The target is a Histone H2A/H2B/H3 domain-containing protein from Trichomonad relatives in the order Tritrichomonadida.

Target sequence: MFLSGACADNILKTVLPDVTLSSMGLMDLNNGILLLIDRITNNIAPLVEMKAEEVELALHHFLPENLIEAAKTAANAAVQKFTSSGAKIEKCEEKDFPLDDLLSRLREKYHSVRINENTVVYMASCIETAVAELLKACGEKAMTQNRKQISRMDVKWVLANNFEIAPFFT

Starting minibinder: PIKQIIAESERVFMGGSNDVAEHKRLLAEAEAILANSAGEDPMDIAYLKEAIDDFRQSIEGAES

Predicted structure:
Amino acid sequence: MFLSGACADNILKTVLPDVTLSSMGLMDLNNGILLLIDRITNNIAPLVEMKAEEVELALHHFLPENLIEAAKTAANAAVQKFTSSGAKIEKCEEKDFPLDDLLSRLREKYHSVRINENTVVYMASCIETAVAELLKACGEKAMTQNRKQISRMDVKWVLANNFEIAPFFT
Amino acid sequence: PIKQIIAESERVFMGGSNDVAEHKRLLAEAEAILANSAGEDPMDIAYLKEAIDDFRQSIEGAES
């Protein structure tokens, strides 16, 4: 499972602080995240180095403009913060976005290509932005039926009916 | 029977129904099936437990 329940809960709290995510909903979310990672990487063909610009261009192949702009804005800010802090990608705590796992997955796929840590941070922030929007839509769906917990049916419903968000995760 | 109640819960929550009487009827049926679910597929049991939670929350929220 790529994203932990604790990390998903932290992201969810930024958009809907009174809503929780069920364990079955977390499973469906993670399946969608793995598909998003695959879609991004399948649209990148790096020769020597994978750069953040290649991630940005990959997003334009399958996503609506408004969500791409939100993701780009967040990702540029995250990279600025990462570079100005001098940080390195290390083993991540369970509650944090798994930058180390993402970096490892990219290295496995592109083992002959240098993967800049800024690119991993950029991609992670794009994924977080997309996840935040998905969870917000799922929670709003649950609330239309008087619930405050996102279930697998809410995730499934959003991915079947929300054409601004579904392209990220399908 | 377990797969049938799971399918009914999917219809209700994918379809957006807020019919409290229907939710209460399906909840009672789901709880009875769960009580007699020894030997069923663990994944089906997990789906049924989530459906029960969804019915309970929907009923509680509608009556609050």

All structures and binding outcomes here are computed predictions, not measurements.

Consider H23F with N36R, which is predicted to improve binding over the starting design. Both positions are on binder helix 2, and neither keeps up a contact with the target before or after mutation. Over on helix 3, binder Met43 now rests against target Met24 and binder Ser58 gains a hydrogen bond to target Arg147, while binder Gln57 loses its bond to the backbone of target Gln149. Any benefit looks indirect, and the contacts don't say which mutation is responsible. Both are kept in what is now the current lead.

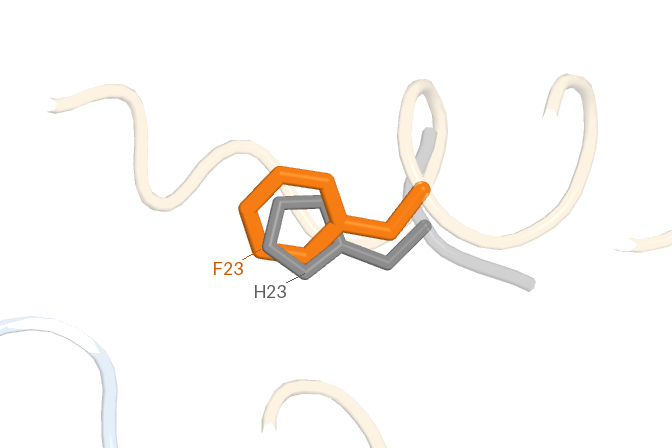
H23F has no target residue near enough to draw; close-ups show the old side chain in gray, the new one in orange and any target residues in blue. The close-ups each come from a single predicted structure, whose polar contacts are dashed; the description keeps to bonds found in a majority of the models.

Predicted binding with A51I and D54S, both on helix 3, improves. Binder Ala51 only grazes target Met153, whereas the larger isoleucine sits against it, a good match for a hydrophobic methionine. Binder Ser54 gives up the aspartate's salt bridge to target Arg147 and hydrogen bond to Ser151, and binder Ser58 also loses its bond to that arginine. Meanwhile, binder Glu50 and Gln57 gain hydrogen bonds to the target backbone at Met24 and Gln149, respectively. The new packing and backbone bonds plausibly outweigh the losses, though neither mutation is tested alone. This candidate becomes the current lead.

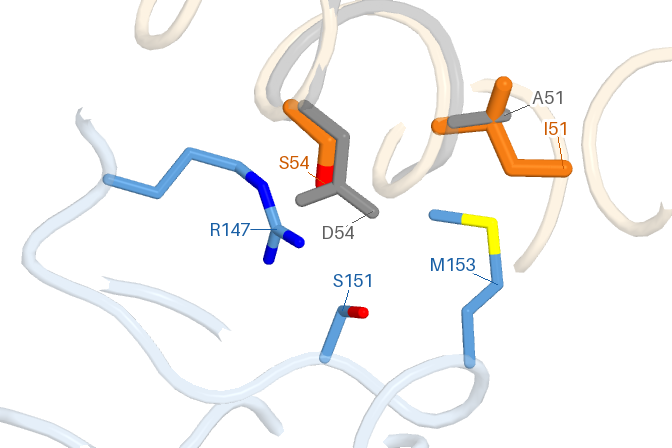
A51I and D54S with target Arg147, Ser151 and Met153.

Next is S9M with N18S. Predicted call: much weaker binding. Binder Asn18, in the loop after helix 1, hydrogen-bonds to the backbone of target Thr144 and lies against Gln145. The shorter serine does neither, and binder Met9 on helix 1 only skims target Met153, as Ser9 does. Binder Phe13 and Met14 also lose their backbone hydrogen bonds to the target, suggesting that this whole stretch has shifted. The current lead stays.

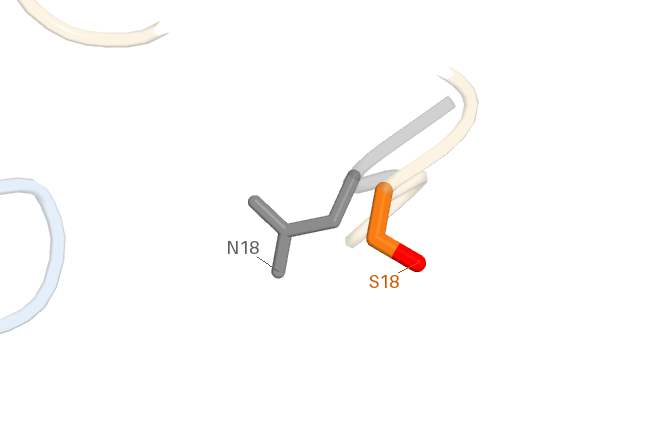
N18S, with the old binder laid onto the new pose and no target residue near enough to draw.

Consider P1S with F55Y, which is expected to improve binding. Neither the binder's N-terminal residue nor position 55 on helix 3 has a lasting contact with the target in either form. Binder Met14 picks up contact with target Met153, which may help, but the contacts don't show how the mutations bring that about. Both are carried into the current lead.

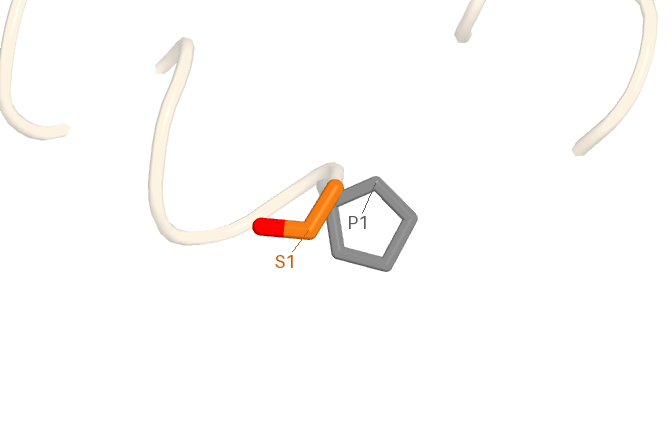
P1S, with no target residue near enough to draw.

Modelled binding with S9M and Q57P worsens sharply. Binder Gln57 lies along target Arg147 and hydrogen-bonds to the backbone of Lys148 and Gln149. Proline keeps the arginine contact but cannot donate hydrogen bonds, and it may also distort helix 3. Binder Met9 again adds little contact, and Phe13 again loses its backbone bonds to the target, so proline may not be the only problem. Neither mutation is kept.

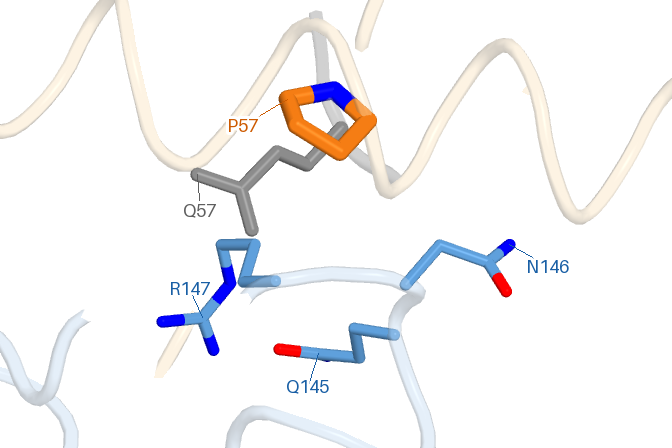
Q57P with target Gln145, Asn146 and Arg147, the old binder laid onto the new pose.

For E50Y with Q57W, the prediction is a large loss of binding. In the current lead, Glu50 hydrogen-bonds to target Ser22 and the backbone of Met24 and Arg152, while binder Gln57 holds the target loop at Lys148 and Gln149. Bulky aromatics are unlikely to reproduce those bonds. However, this candidate cannot be placed reliably on the target, so its new contacts are unknown. It is dropped.

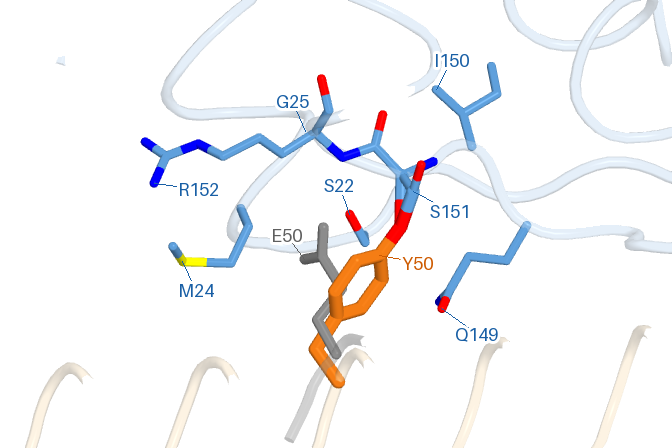
E50Y with target Ser22, Met24, Ser151, Arg152 and their neighbours.

Consider S9F with A46F, which is predicted to weaken binding greatly. On helix 3, binder Phe46 reaches target Ser23 and Met24, where alanine makes little contact, while binder Phe9 still only brushes target Met153. On helix 1, Glu10 loses its salt bridge to target Lys156, and Phe13 its backbone bond to target Lys141. That backbone bond also disappears in both S9M candidates, so a large residue at position 9 may disturb how helix 1 sits. The current lead is unchanged.

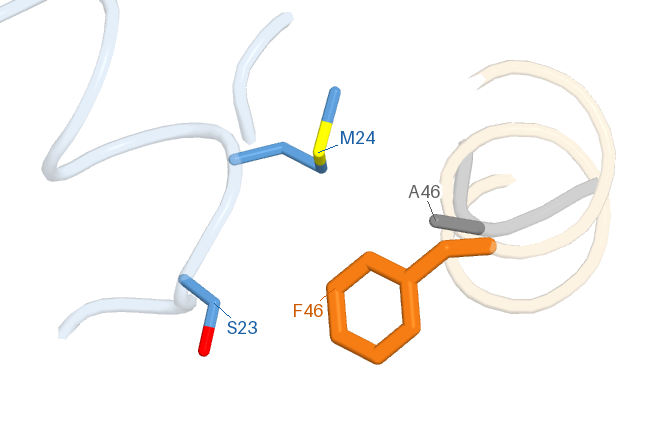
A46F with target Ser23 and Met24.

Computed binding with Y47F and E50S, both on helix 3, falls steeply. Binder Phe47 retains the tyrosine's contacts with target Met24, Arg152 and Met153. Binder Ser50, short and uncharged, loses all of the glutamate's hydrogen bonds and hardly reaches target Met24. That makes E50S the likelier cause, although a role for the tyrosine hydroxyl can't be excluded. The pair is discarded.

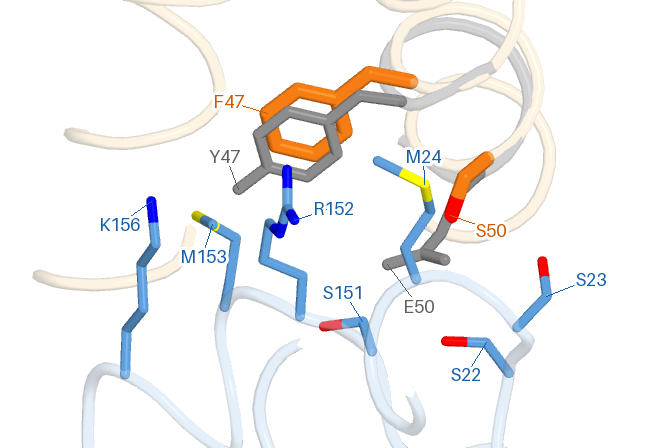
Y47F and E50S with target residues including Ser22, Met24, Arg152 and Met153.

Now M14I with S58L. Predicted call: much reduced binding. Binder Met14 spans target Met153, Lys156 and Trp157, and its backbone hydrogen-bonds to the tryptophan. Isoleucine keeps only the lysine contact, perhaps because it is shorter and branched. On helix 3, binder Leu58 touches target Gln145 but cannot make serine's hydrogen bond to that residue's backbone. Binder Phe13 loses its backbone bonds too. Either mutation could be costly, and neither goes forward.

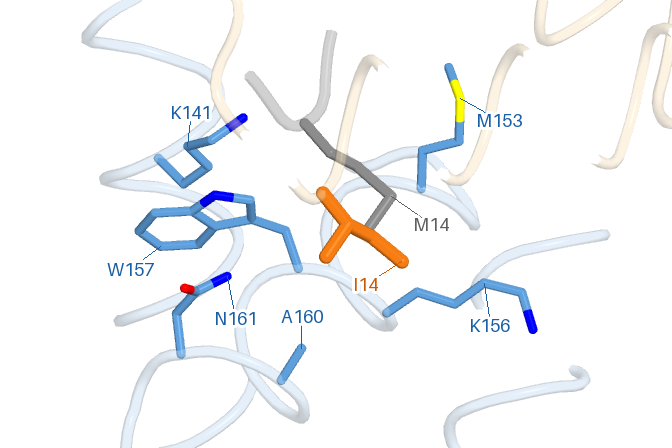
M14I with target residues including Lys141, Met153, Lys156 and Trp157.

Consider F13Q with N18R, which is expected to worsen binding. Binder Gln13 keeps the backbone bonds to target Lys141 and Gln145, and binder Arg18 still bonds to the backbone of target Thr144. What goes is packing, with position 13 leaving target Arg147 and position 18 leaving target Gln145. The surviving hydrogen bonds may explain why the drop is milder than in candidates that break them. The current lead holds.

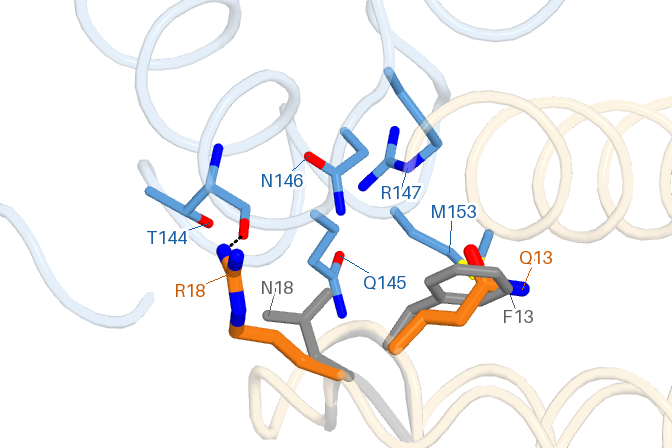
F13Q and N18R with target Thr144, Gln145, Asn146, Arg147 and Met153.

Predicted binding with M43V and S58Q, both on helix 3, is far weaker. Binder Met43 nestles against target Met24 and Met27, a hydrophobic patch that the shorter valine scarcely reaches. Binder Gln58 contacts target Gln145 without making serine's bond to its backbone. Since glutamine can donate hydrogen bonds, length and geometry seem to matter here as well as polarity. The candidate is set aside.

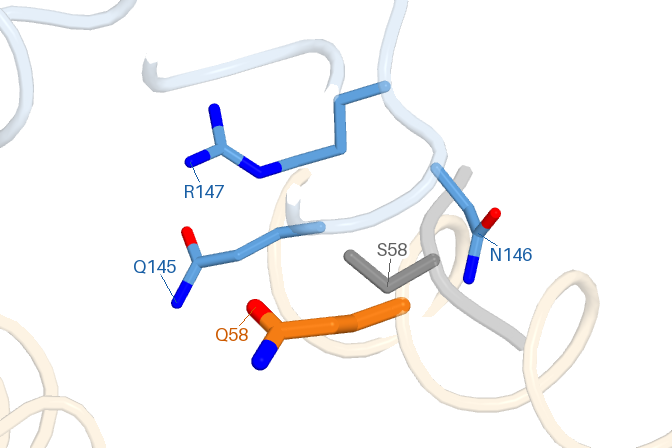
S58Q with target Gln145, Asn146 and Arg147.

For E50Q with A62S, the prediction is reduced binding. Binder Gln50 keeps the hydrogen bond to target Ser22 but loses those to the backbone of Met24 and Arg152. A carboxylate accepts hydrogen bonds at both oxygens, so replacing one with an amide nitrogen plausibly breaks the bridge between these target segments. Binder Ser62, near the end of helix 3, gains a bond to target Asn146, but the pair does not displace the current lead.

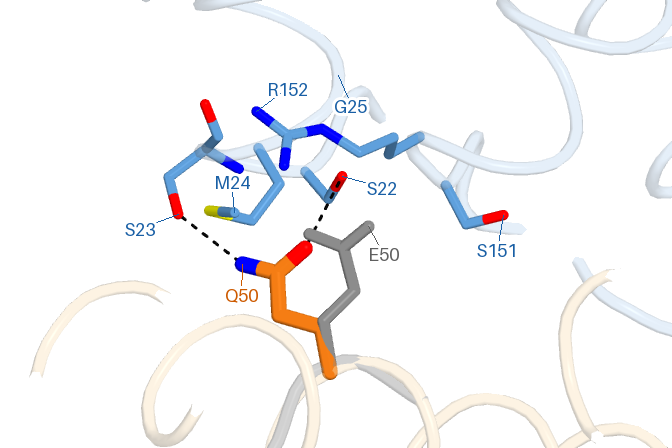
E50Q with target Ser22, Ser23, Met24, Gly25, Ser151 and Arg152.

Consider E50D with S54D, which is predicted to weaken binding. Binder Asp50 preserves the charge and the bonds to target Ser22 and Met24, but loses the bond to the backbone of Arg152, probably because it is a methylene shorter. Restoring binder Asp54 recovers the hydrogen bond to target Ser151, though not the original salt bridge to Arg147. Binder Tyr47 also slips off target Met153. The current lead keeps Glu50 and Ser54.

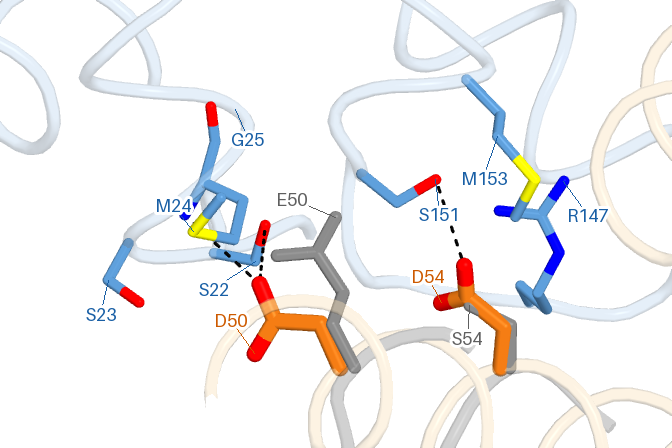
E50D and S54D with target residues including Ser22, Met24, Arg147, Ser151 and Met153.

Modelled binding with E29K and Y47L worsens greatly. Binder position 29, on helix 2, makes no persistent target contact either way, although reversing a charge can act at a distance. Binder Leu47 keeps only target Met24, where the tyrosine also covers Arg152 and Met153. Nearby binder Glu50 and Ile51 lose contacts as well, suggesting that the ring helps seat this part of helix 3. Neither mutation is retained.

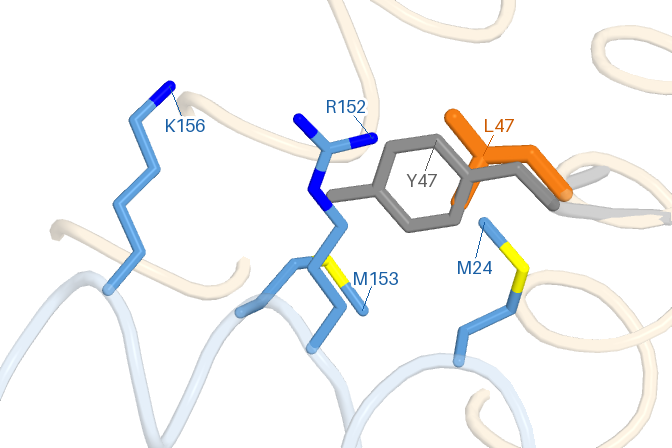
Y47L with target Met24, Arg152, Met153 and Lys156.

Next is G16Y with S58N. Predicted call: a large drop in binding. Binder Tyr16 gains contact with target Trp157, but replacing a loop glycine can restrict the backbone. Binder Asn58 bonds to target Arg147 instead of the Gln145 backbone, and binder Glu10 and Met14 both come away from target Met153. Loop strain and the changed bond at position 58 are both possible causes. The current lead stands.

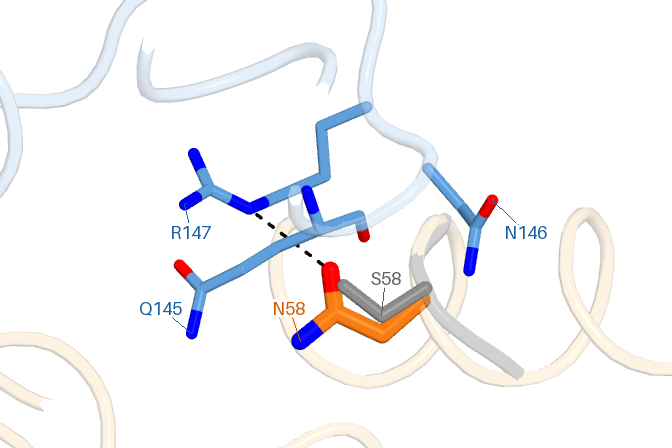
S58N with target Gln145, Asn146 and Arg147.

Consider A46G with S54I, which is expected to make binding much worse. Binder Ile54 presses against target Arg147, Ser151 and Met153, all of which serine only brushes. Yet binder Phe13 loses target Arg147, and binder Met14 and Tyr47 lose target Met153, so the isoleucine may crowd out existing contacts. Binder Gly46 stays marginal to the interface, like alanine, but could destabilize helix 3. This candidate is not kept.

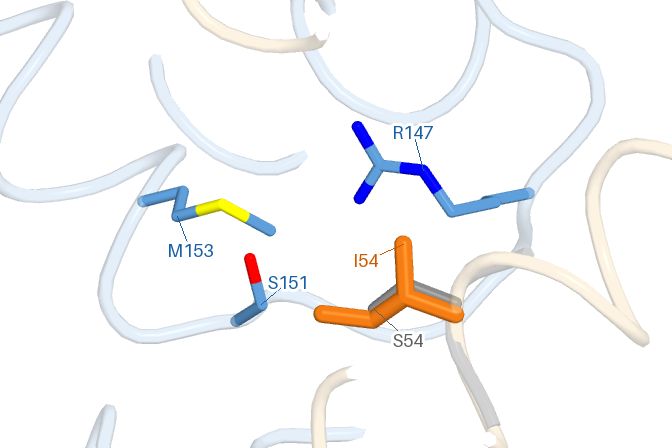
S54I with target Arg147, Ser151 and Met153.

The best design overall carries P1S, H23F, N36R, A51I, D54S and F55Y. It is predicted to bind far better than the starting design, and its interface is modelled with confidence.

Final sequence: SIKQIIAESERVFMGGSNDVAEFKRLLAEAEAILARSAGEDPMDIAYLKEIIDSYRQSIEGAES

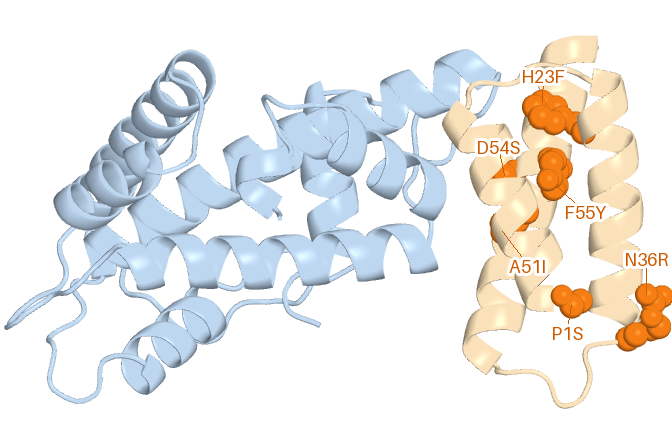
The final complex, with the target in pale blue, the binder in pale orange and side chains that differ from the start as orange spheres.

For this target, the predictions favor hydrophobic cover over its methionines, surrounded by hydrogen bonds to its backbone. On binder helix 3, that means a long methionine at 43 for target Met24 and Met27, an aromatic ring at 47 spanning target Met24, Arg152 and Met153, and isoleucine at 51 for target Met153. Binder position 50 appears to need both the charge and the reach of glutamate. Further along, a small serine at 54, glutamine at 57 and serine at 58 suit the target surface around Arg147.

On binder helix 1 and the following loop, the favored set is Glu10 for a salt bridge to target Lys156, Phe13 against target Arg147 and Met153, a flexible Met14 reaching target Trp157, and Asn18 against target Thr144 and Gln145. The backbones of binder Phe13 and Ser17 should stay within hydrogen-bonding reach of the target.

The predictions argue against bulk at binder positions 9 and 54, larger replacements for Ser58, shorter side chains at 14, 43, 47 or 50, and proline or glycine at the helix 3 sites tried. Because the mutations come in pairs, each of these preferences is an inference. Several candidates gain a local contact and still fare worse, so judge a new contact by whether the rest of the interface survives it.